# A nanobody against a Pseudomonadota polyketide cyclase

The nanobody covered a largely hydrophobic surface of a polyketide cyclase from Pseudomonadota, where helices, strands and loops bring together phenylalanines, methionines and prolines with a few polar side chains. Nothing was measured at the bench: every structure and outcome here was computed by a predictive model.

Target sequence: MSTDSQLEQNKAIVRDFFQKVFVEHEVDAGLLNFRPDYIQHNPMVPTGLEAVRAAFKQGIQNVSTEIKRIIAEGDLVVVHHHFKFDPASLGAAVIDIFRIENGKIAEHWDVMTPVPEKPNNNNSMF

Starting nanobody: EVQLVESGGGLVKPGGSLRLSCAASGFTVSDYLMAWFRQAPGKEREFVSAIWTAGSTVYVDSVKGRFTISRDNAKNSLYLQMNSLRAEDTAVYYCAATRGFGPEEMFMKYWGQGTLVTVSS

The predicted pose of the binder on its target:
């Protein structure tokens, strides 16, 4: 089990990635948080960090995200956030899971659920 | 004013080949992530393939090695070369485009009306 200080350091790595990419639009700087050989589990994402860099640079001006929660346990960091793929969209609830190794993101998984137009209850997904 | 128009669908026997085209107007295909989706009768629409502006490609596992996505910037068009066709490839095929950074269906801003591919003996 990681110490509380290690958990906070791991969360800070992921927060820095989100800040640099999604807020500052500094894709290259944000991706310094990744190992070049990181392992991607989203089948919709091309293999390799360079393909991810190009994808972020292509789309970053059109998207936004708002972190709702960050949780860390062991070497994993989990981010719950509201992702919008254009300003008019309702967006999606996204969970990103990152494994941290030697201060870098080494592995990534995600799940996404579109925000429904007609929810069955009055509680938001966030 | 954006339009995506698919063509090239038809009836083909198993093992055969087809080449789908998607003519784009109102934007430059090399500036967008372009993708193919398909919808079989009674099923939800599913991702087939995408090409990013930088040229990276991705394919759903069931079509890897058989389908090839490409674009022709001079003709402002997207293509899907489909080889070794199987009955399960029967579907309406849709061209889609986004300026977002991923090929997820929810990210697509523009859609064509589709072209039917039928693979049958």
């Amino acid at each position: 089990m990681s110490t509380d200080s290690q958990l906070e350091q791991n969360k800070a790595i992921v927060r820095d990635f989100f800040q640099k990419v999604f807020v500052e639009h500094e894709v290259d700087a944000g991706l310094l948080n990744f190992r070049p050989d990181y392992i991607q589990h989203n089948p919709m994402v091309p293999t390799g960090l360079e393909a991810v860099r190009a994808a972020f640079k292509q789309g970053i001006q059109n998207v936004s995200t708002e972190i709702k929660r960050i949780i860390a346990e062991g070497d994993l960091v989990v981010v719950h956030h509201h992702f919008k793929f254009d300003p008019a969209s309702l967006g999606a609830a996204v969970i990103d899971i990152f494994r941290i190794e030697n201060g870098k993101i080494a592995e990534h998984w995600d799940v996404m659920t579109p925000v429904p137009e007609k929810p069955n209850n009055n509680n938001s997904m966030f | 004013e954006v339009q995506l128009v698919e063509s090239g669908g038809g009836l083909v026997k198993p093992g055969g080949s087809l080449r789908l085209s998607c003519a784009a107007s109102g934007f430059t295909v090399s500036d967008y992530l372009m993708a193919w989706f398909r919808q079989a009768p009674g099923k939800e629409r599913e991702f087939v393939s995408a090409i990013w502006t930088a040229g990276s490609t991705v394919y759903v596992d069931s079509v890897k090695g058989r389908f090839t996505i490409s674009r022709d910037n001079a003709k402002n068009s997207l293509y899907l070369q489909m080889n070794s066709l199987r009955a399960e490839d029967t579907a309406v095929y849709y061209c889609a485009a986004t300026r977002g950074f991923g090929p997820e269906e929810m990210f697509m801003k523009y859609w064509g009306q589709g072209t039917l591919v039928t693979v049958s003996s």

Numbering runs sequentially along each chain, without an antibody scheme. At the start, the binder's CDR2 lay against target P46, A55 and Q58. Its CDR3 set F101 among target F22, F56, G59, V63 and F83, and continued over target M44, F85, M112 and P114. Each variant was made from the current lead, initially this starting design.

## The helical face and its neighbouring loop

The first variant paired L33F in CDR1 with F101L in CDR3 and came out far behind in the prediction. Binder L33 had only grazed target Q58, whereas F101 had sat in an aromatic cluster. The model could no longer place the nanobody reliably, perhaps because leucine filled that cluster poorly, though neither change was tested alone.

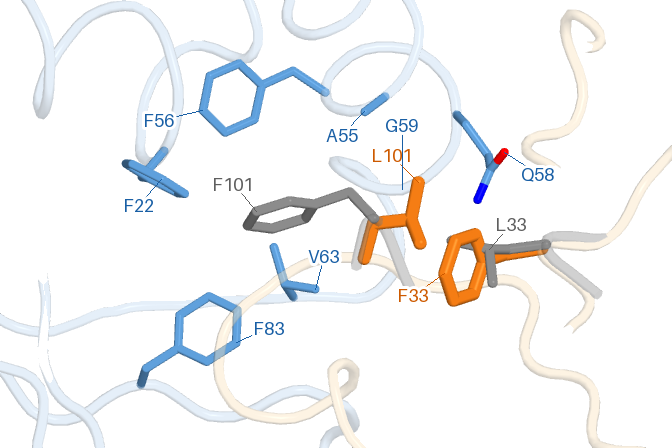
F101L and L33F are overlaid on the earlier pose near target F22, F56, Q58 and F83, with old side chains gray, new ones orange and target residues blue. These views use one predicted model apiece and draw its polar contacts as dashes; the description keeps to bonds found in a majority of the models.

T53V, in CDR2, left predicted affinity about level and was not kept. Threonine had hydrogen-bonded to target Q58; valine lacks the hydroxyl, but still lay against Q58 and bonded to it through the backbone.

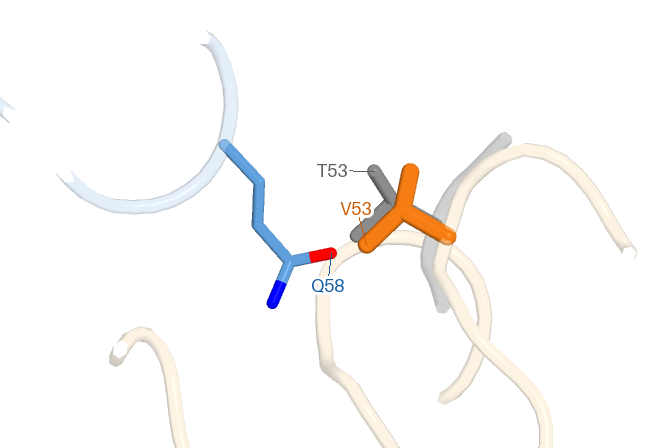
T53V is shown beside target Q58.

Combining W52F in CDR2 with M106Q in CDR3 was predicted to diminish binding sharply. The tryptophan had covered target P46 and A55, and the methionine target F85, M112 and P114. No dependable pose emerged, and either the smaller ring or the polar amide could have been responsible.

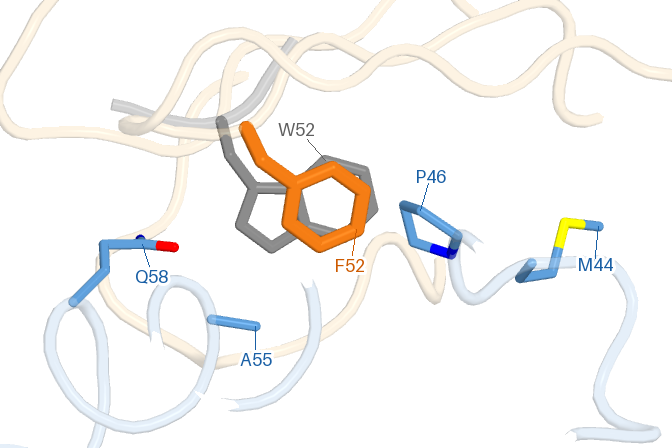
W52F is shown with target M44, P46, A55 and Q58.

L33S with W52L was inferior by the score. The placement again became uncertain. This second setback involving binder W52 suggested that its broad ring suited target P46 and A55, although a companion change clouded both results.

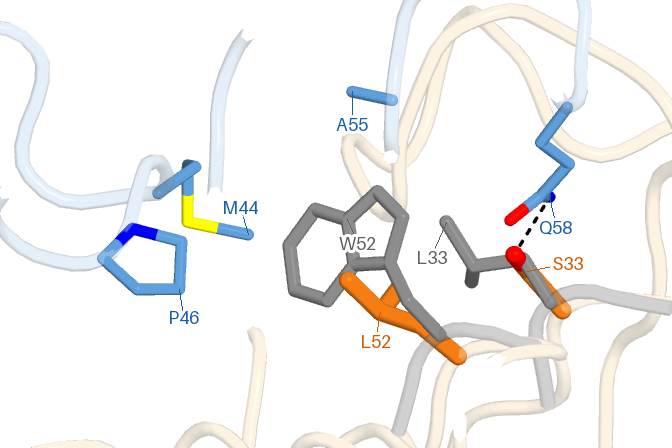
W52L and L33S appear near target P46, A55 and Q58.

L33F together with S56P in CDR2 made little difference to the prediction, and the starting design stayed. The new phenylalanine reached target A55, and proline added target A51 to serine's contact with P46, while binder F101 lost target G59. That L33F was tolerated here pointed toward F101L as the first variant's likelier problem.

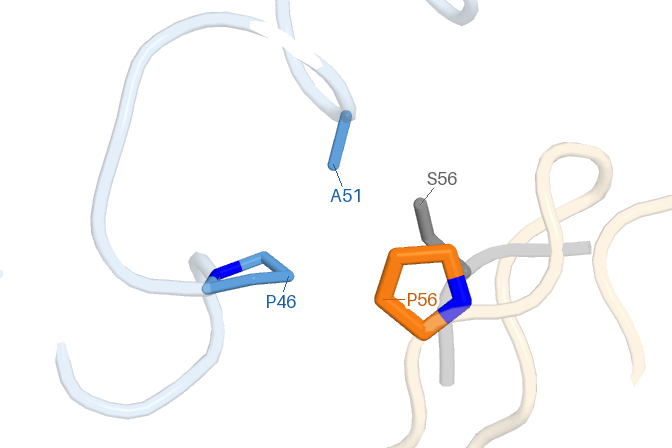
S56P is drawn with target P46 and A51.

T53S came out ahead in the prediction and became the current lead. Serine retained threonine's hydrogen bond and packing with target Q58 and added a backbone bond to it. Removing the methyl group may have let the loop settle more comfortably.

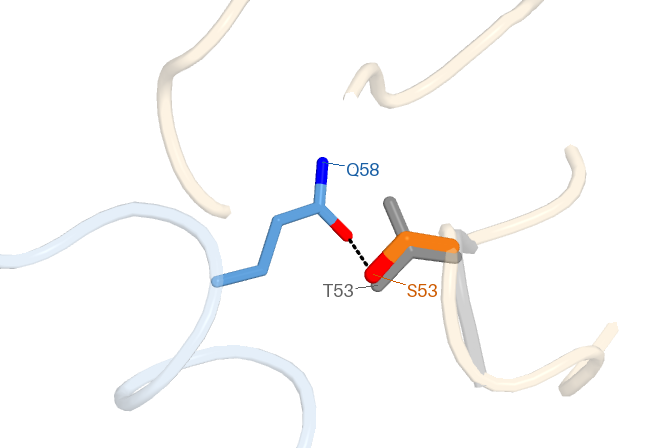
T53S is shown next to target Q58.

With S53V and S56I, predicted affinity rose, and both were carried forward. Valine gave up the side-chain bond to target Q58 but kept the backbone one. Where serine had touched target P46, isoleucine reached A51; binder L33 and K109 also gained packing against target Q58 and D86, respectively. Since valine alone had been neutral earlier, the benefit probably came from isoleucine's larger nonpolar surface.

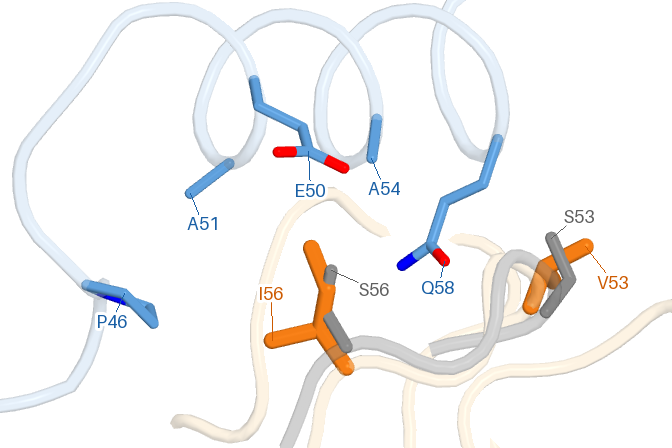
S56I and S53V appear with target P46, A51, A54 and Q58.

V53A with G102I in CDR3 was about even by the score and was set aside. Alanine preserved valine's backbone bond and contact with target Q58. Glycine had only brushed Q58, and isoleucine merely skimmed target V45, so its bulk apparently found little to cover.

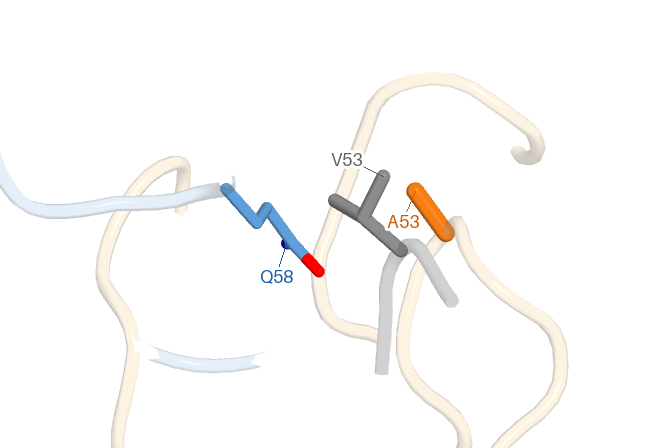
V53A is drawn beside target Q58.

## CDR3 across the loops and strands

The CDR3 pair G100A and P103Y was expected to hurt badly. Alanine retained the backbone bond to target Q58, and tyrosine kept proline's contact with target M44 while bonding to its backbone. Some packing elsewhere disappeared, including binder F101 against target I60, but the contacts hardly explained so large a drop. Replacing a glycine and a proline may have strained the loop.

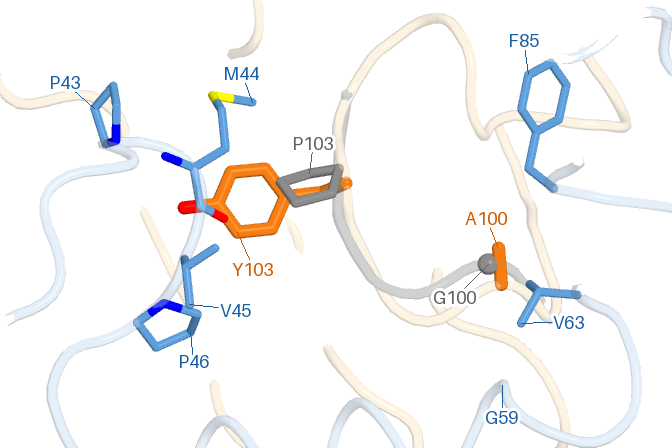
G100A and P103Y are shown with target M44, P46, V63 and F85.

Predicted affinity fell with E104Y in CDR3. Like glutamate, tyrosine bonded to target N42 and touched M44, and it also reached M112. However, binder K109 lost its salt bridge to target D86, so accommodating the ring may have carried a cost further along the loop.

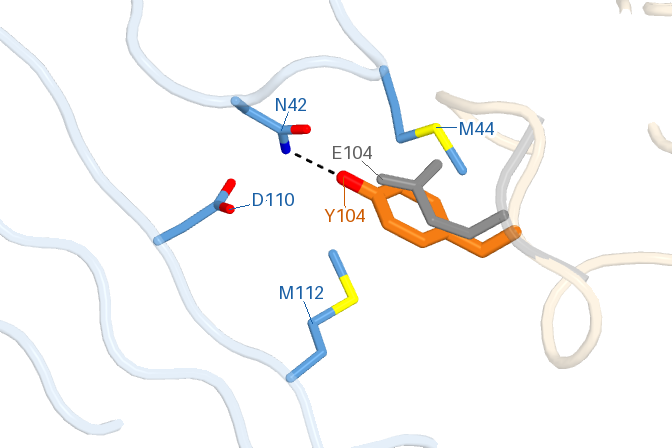
E104Y appears among target N42, M44, D110 and M112.

M106G was far inferior by the score. Methionine had rested against target M112 and P114, which glycine scarcely reached, and the salt bridge from binder K109 to target D86 again disappeared. The change probably uncovered a hydrophobic patch and loosened CDR3.

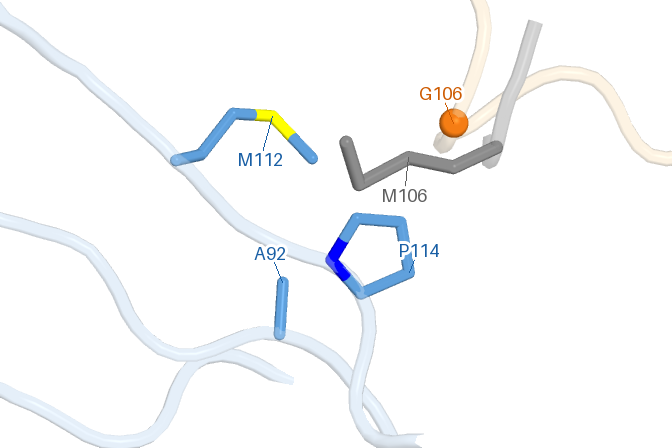
M106G is shown with target A92, M112 and P114.

V58L in CDR2, together with G100N, was predicted to boost binding, and this variant became the current lead. Valine had touched target P46, whereas leucine met M44. Asparagine kept the backbone bond to target Q58 while leaning on target F85 and hydrogen-bonding to its backbone. Binder R99 also gained a backbone bond to target N62, and binder M106 a contact with F85. Either change could have supplied the benefit.

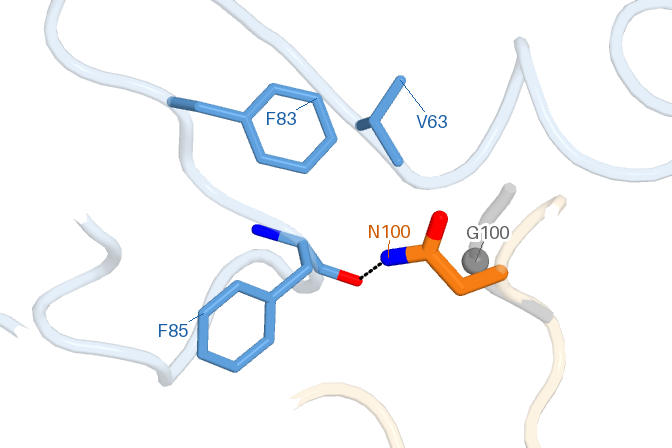
G100N is drawn with target V63, F83 and F85.

E104I came out far behind that new lead in the prediction. Glutamate had bonded to target N42 while lying against M44; with isoleucine, the model found no trustworthy arrangement. A branched side chain unable to hydrogen-bond seemed a poor match for this partly polar spot.

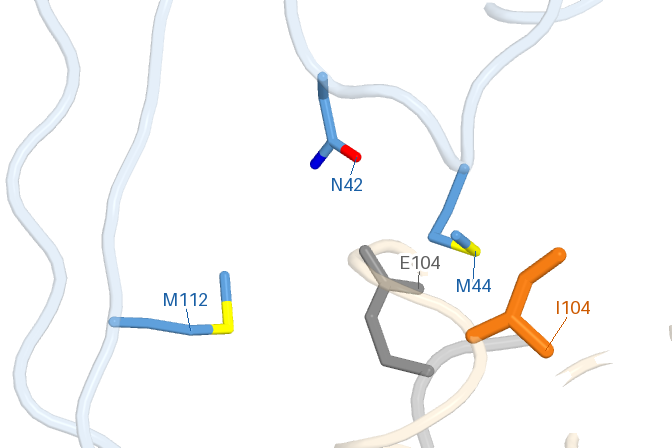
E104I appears beside target N42, M44 and M112.

## Around target Q58, M44 and the aromatic cluster

When L33F was combined with N100Q, predicted affinity fell steeply. Phenylalanine gained packing against target A55 and Q58, and glutamine kept the bond to target F85. Yet binder positions 53 and 100 lost their backbone bonds to Q58, as did binder R99 to target N62. The extra bulk at either site may have nudged the loops out of register.

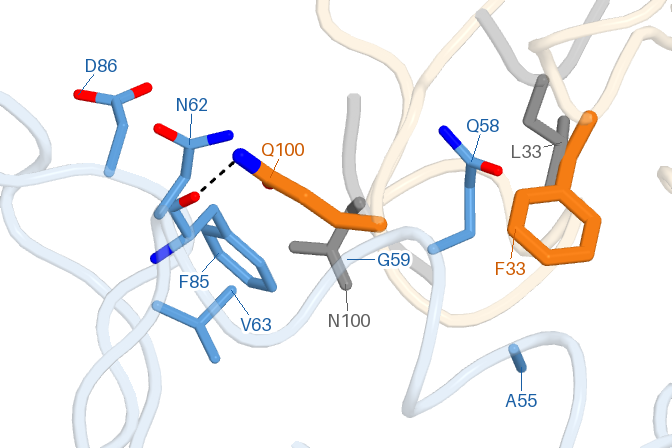
N100Q and L33F are shown with target A55, Q58, N62, V63 and F85.

L33K with F101V was expected to hurt severely. The complex could not be modelled with confidence. Valine presumably could not span the hydrophobic cluster that binder F101 had occupied, although the charge introduced near target Q58 may also have contributed.

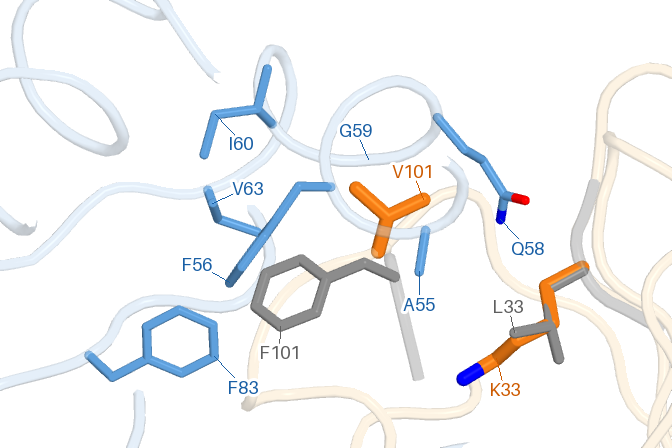
F101V and L33K are overlaid on the earlier pose near target F56, Q58, V63 and F83.

V53G plus L58T proved much inferior by the score. Glycine kept the backbone bond to target Q58 but lost valine's packing there, and threonine touched target P46 instead of M44. Binder N100 also lost its bond to Q58, while binder E104 approached the similarly charged target D110. Reduced packing and charge repulsion plausibly both mattered.

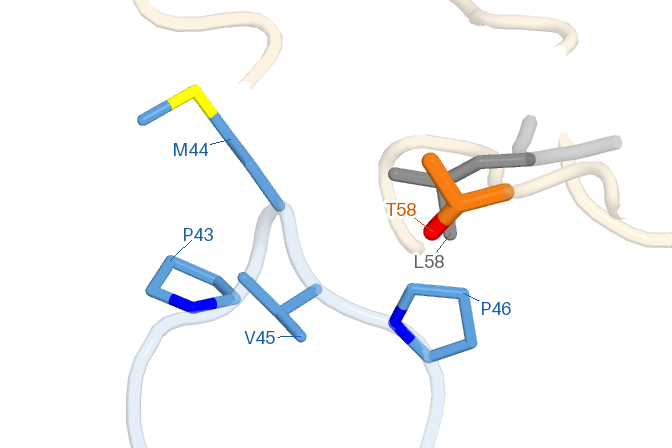
L58T is drawn against target P43, M44, V45 and P46.

P103E was predicted to diminish binding greatly. Proline had lain against target M44, and the variant had no reliable placement. Glutamate probably removed a useful backbone constraint while bringing charge into nonpolar surroundings.

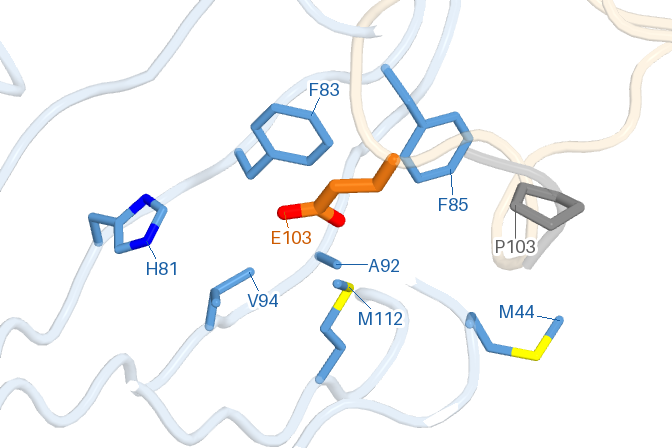
P103E is overlaid on the earlier pose among target M44, F83, F85 and M112.

L33N with F101M landed far behind in the prediction. The pose was too uncertain to read new contacts. Binder L33 had contributed little contact, so methionine's failure to mimic a flat ring among the target's phenylalanines was the likelier cause, though unproven.

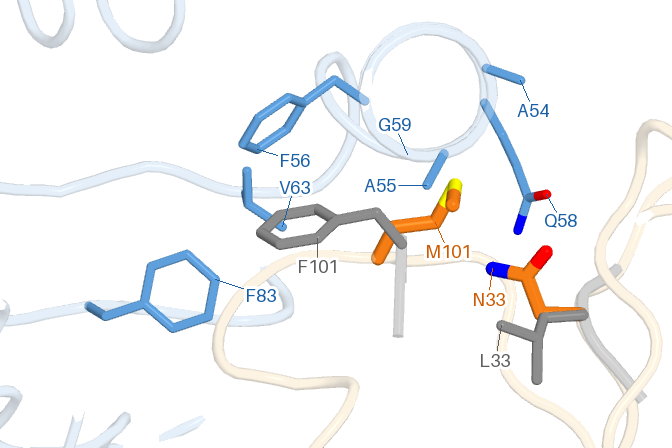
F101M and L33N are overlaid on the earlier pose near target A55, F56, Q58 and F83.

## The interface as a whole

The best design was the variant that introduced V58L and G100N. It differed from the start by T53V, S56I, V58L and G100N, came out far ahead of it in the prediction, and had a confidently modelled interface.

Final nanobody: EVQLVESGGGLVKPGGSLRLSCAASGFTVSDYLMAWFRQAPGKEREFVSAIWVAGITLYVDSVKGRFTISRDNAKNSLYLQMNSLRAEDTAVYYCAATRNFGPEEMFMKYWGQGTLVTVSS

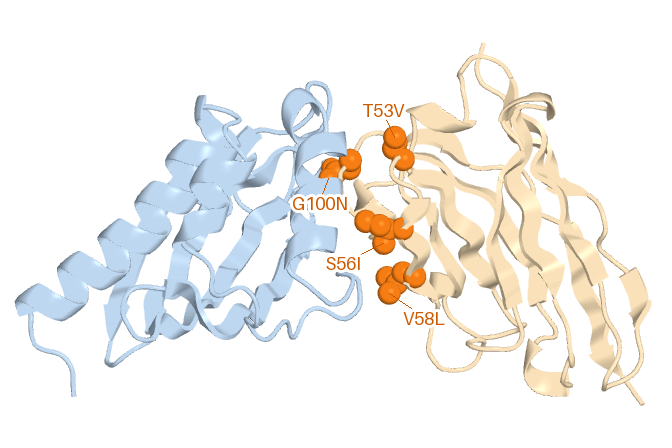
The final complex is shown with the target pale blue, the binder pale orange and side chains that differ from the start as orange spheres.

The predictions favor a hydrophobic centre: binder F101 among target F22, F56 and F83, binder W52 over target P46 and A55, and binder M106 and F107 around target F85 and M112. The case for aromatic rings at 52 and 101 rests on paired changes, and that for F107 on contacts alone. Target M44 is covered by binder F47, L58 and P103, alongside binder E104, whose carboxylate can bond to target N42.

Around this centre, the predictions favor a nonpolar side chain such as isoleucine at binder 56, a compact one at 53, and asparagine at 100 in company with leucine at 58, with the backbone bonds to target Q58 intact. They disfavor stripping the side chain from binder 106, placing an acid at 103, or exchanging E104 for a bulky hydrophobe. Extra contacts alone were no guide, since several variants gained some, lost hydrogen bonds or a salt bridge elsewhere, and fell behind.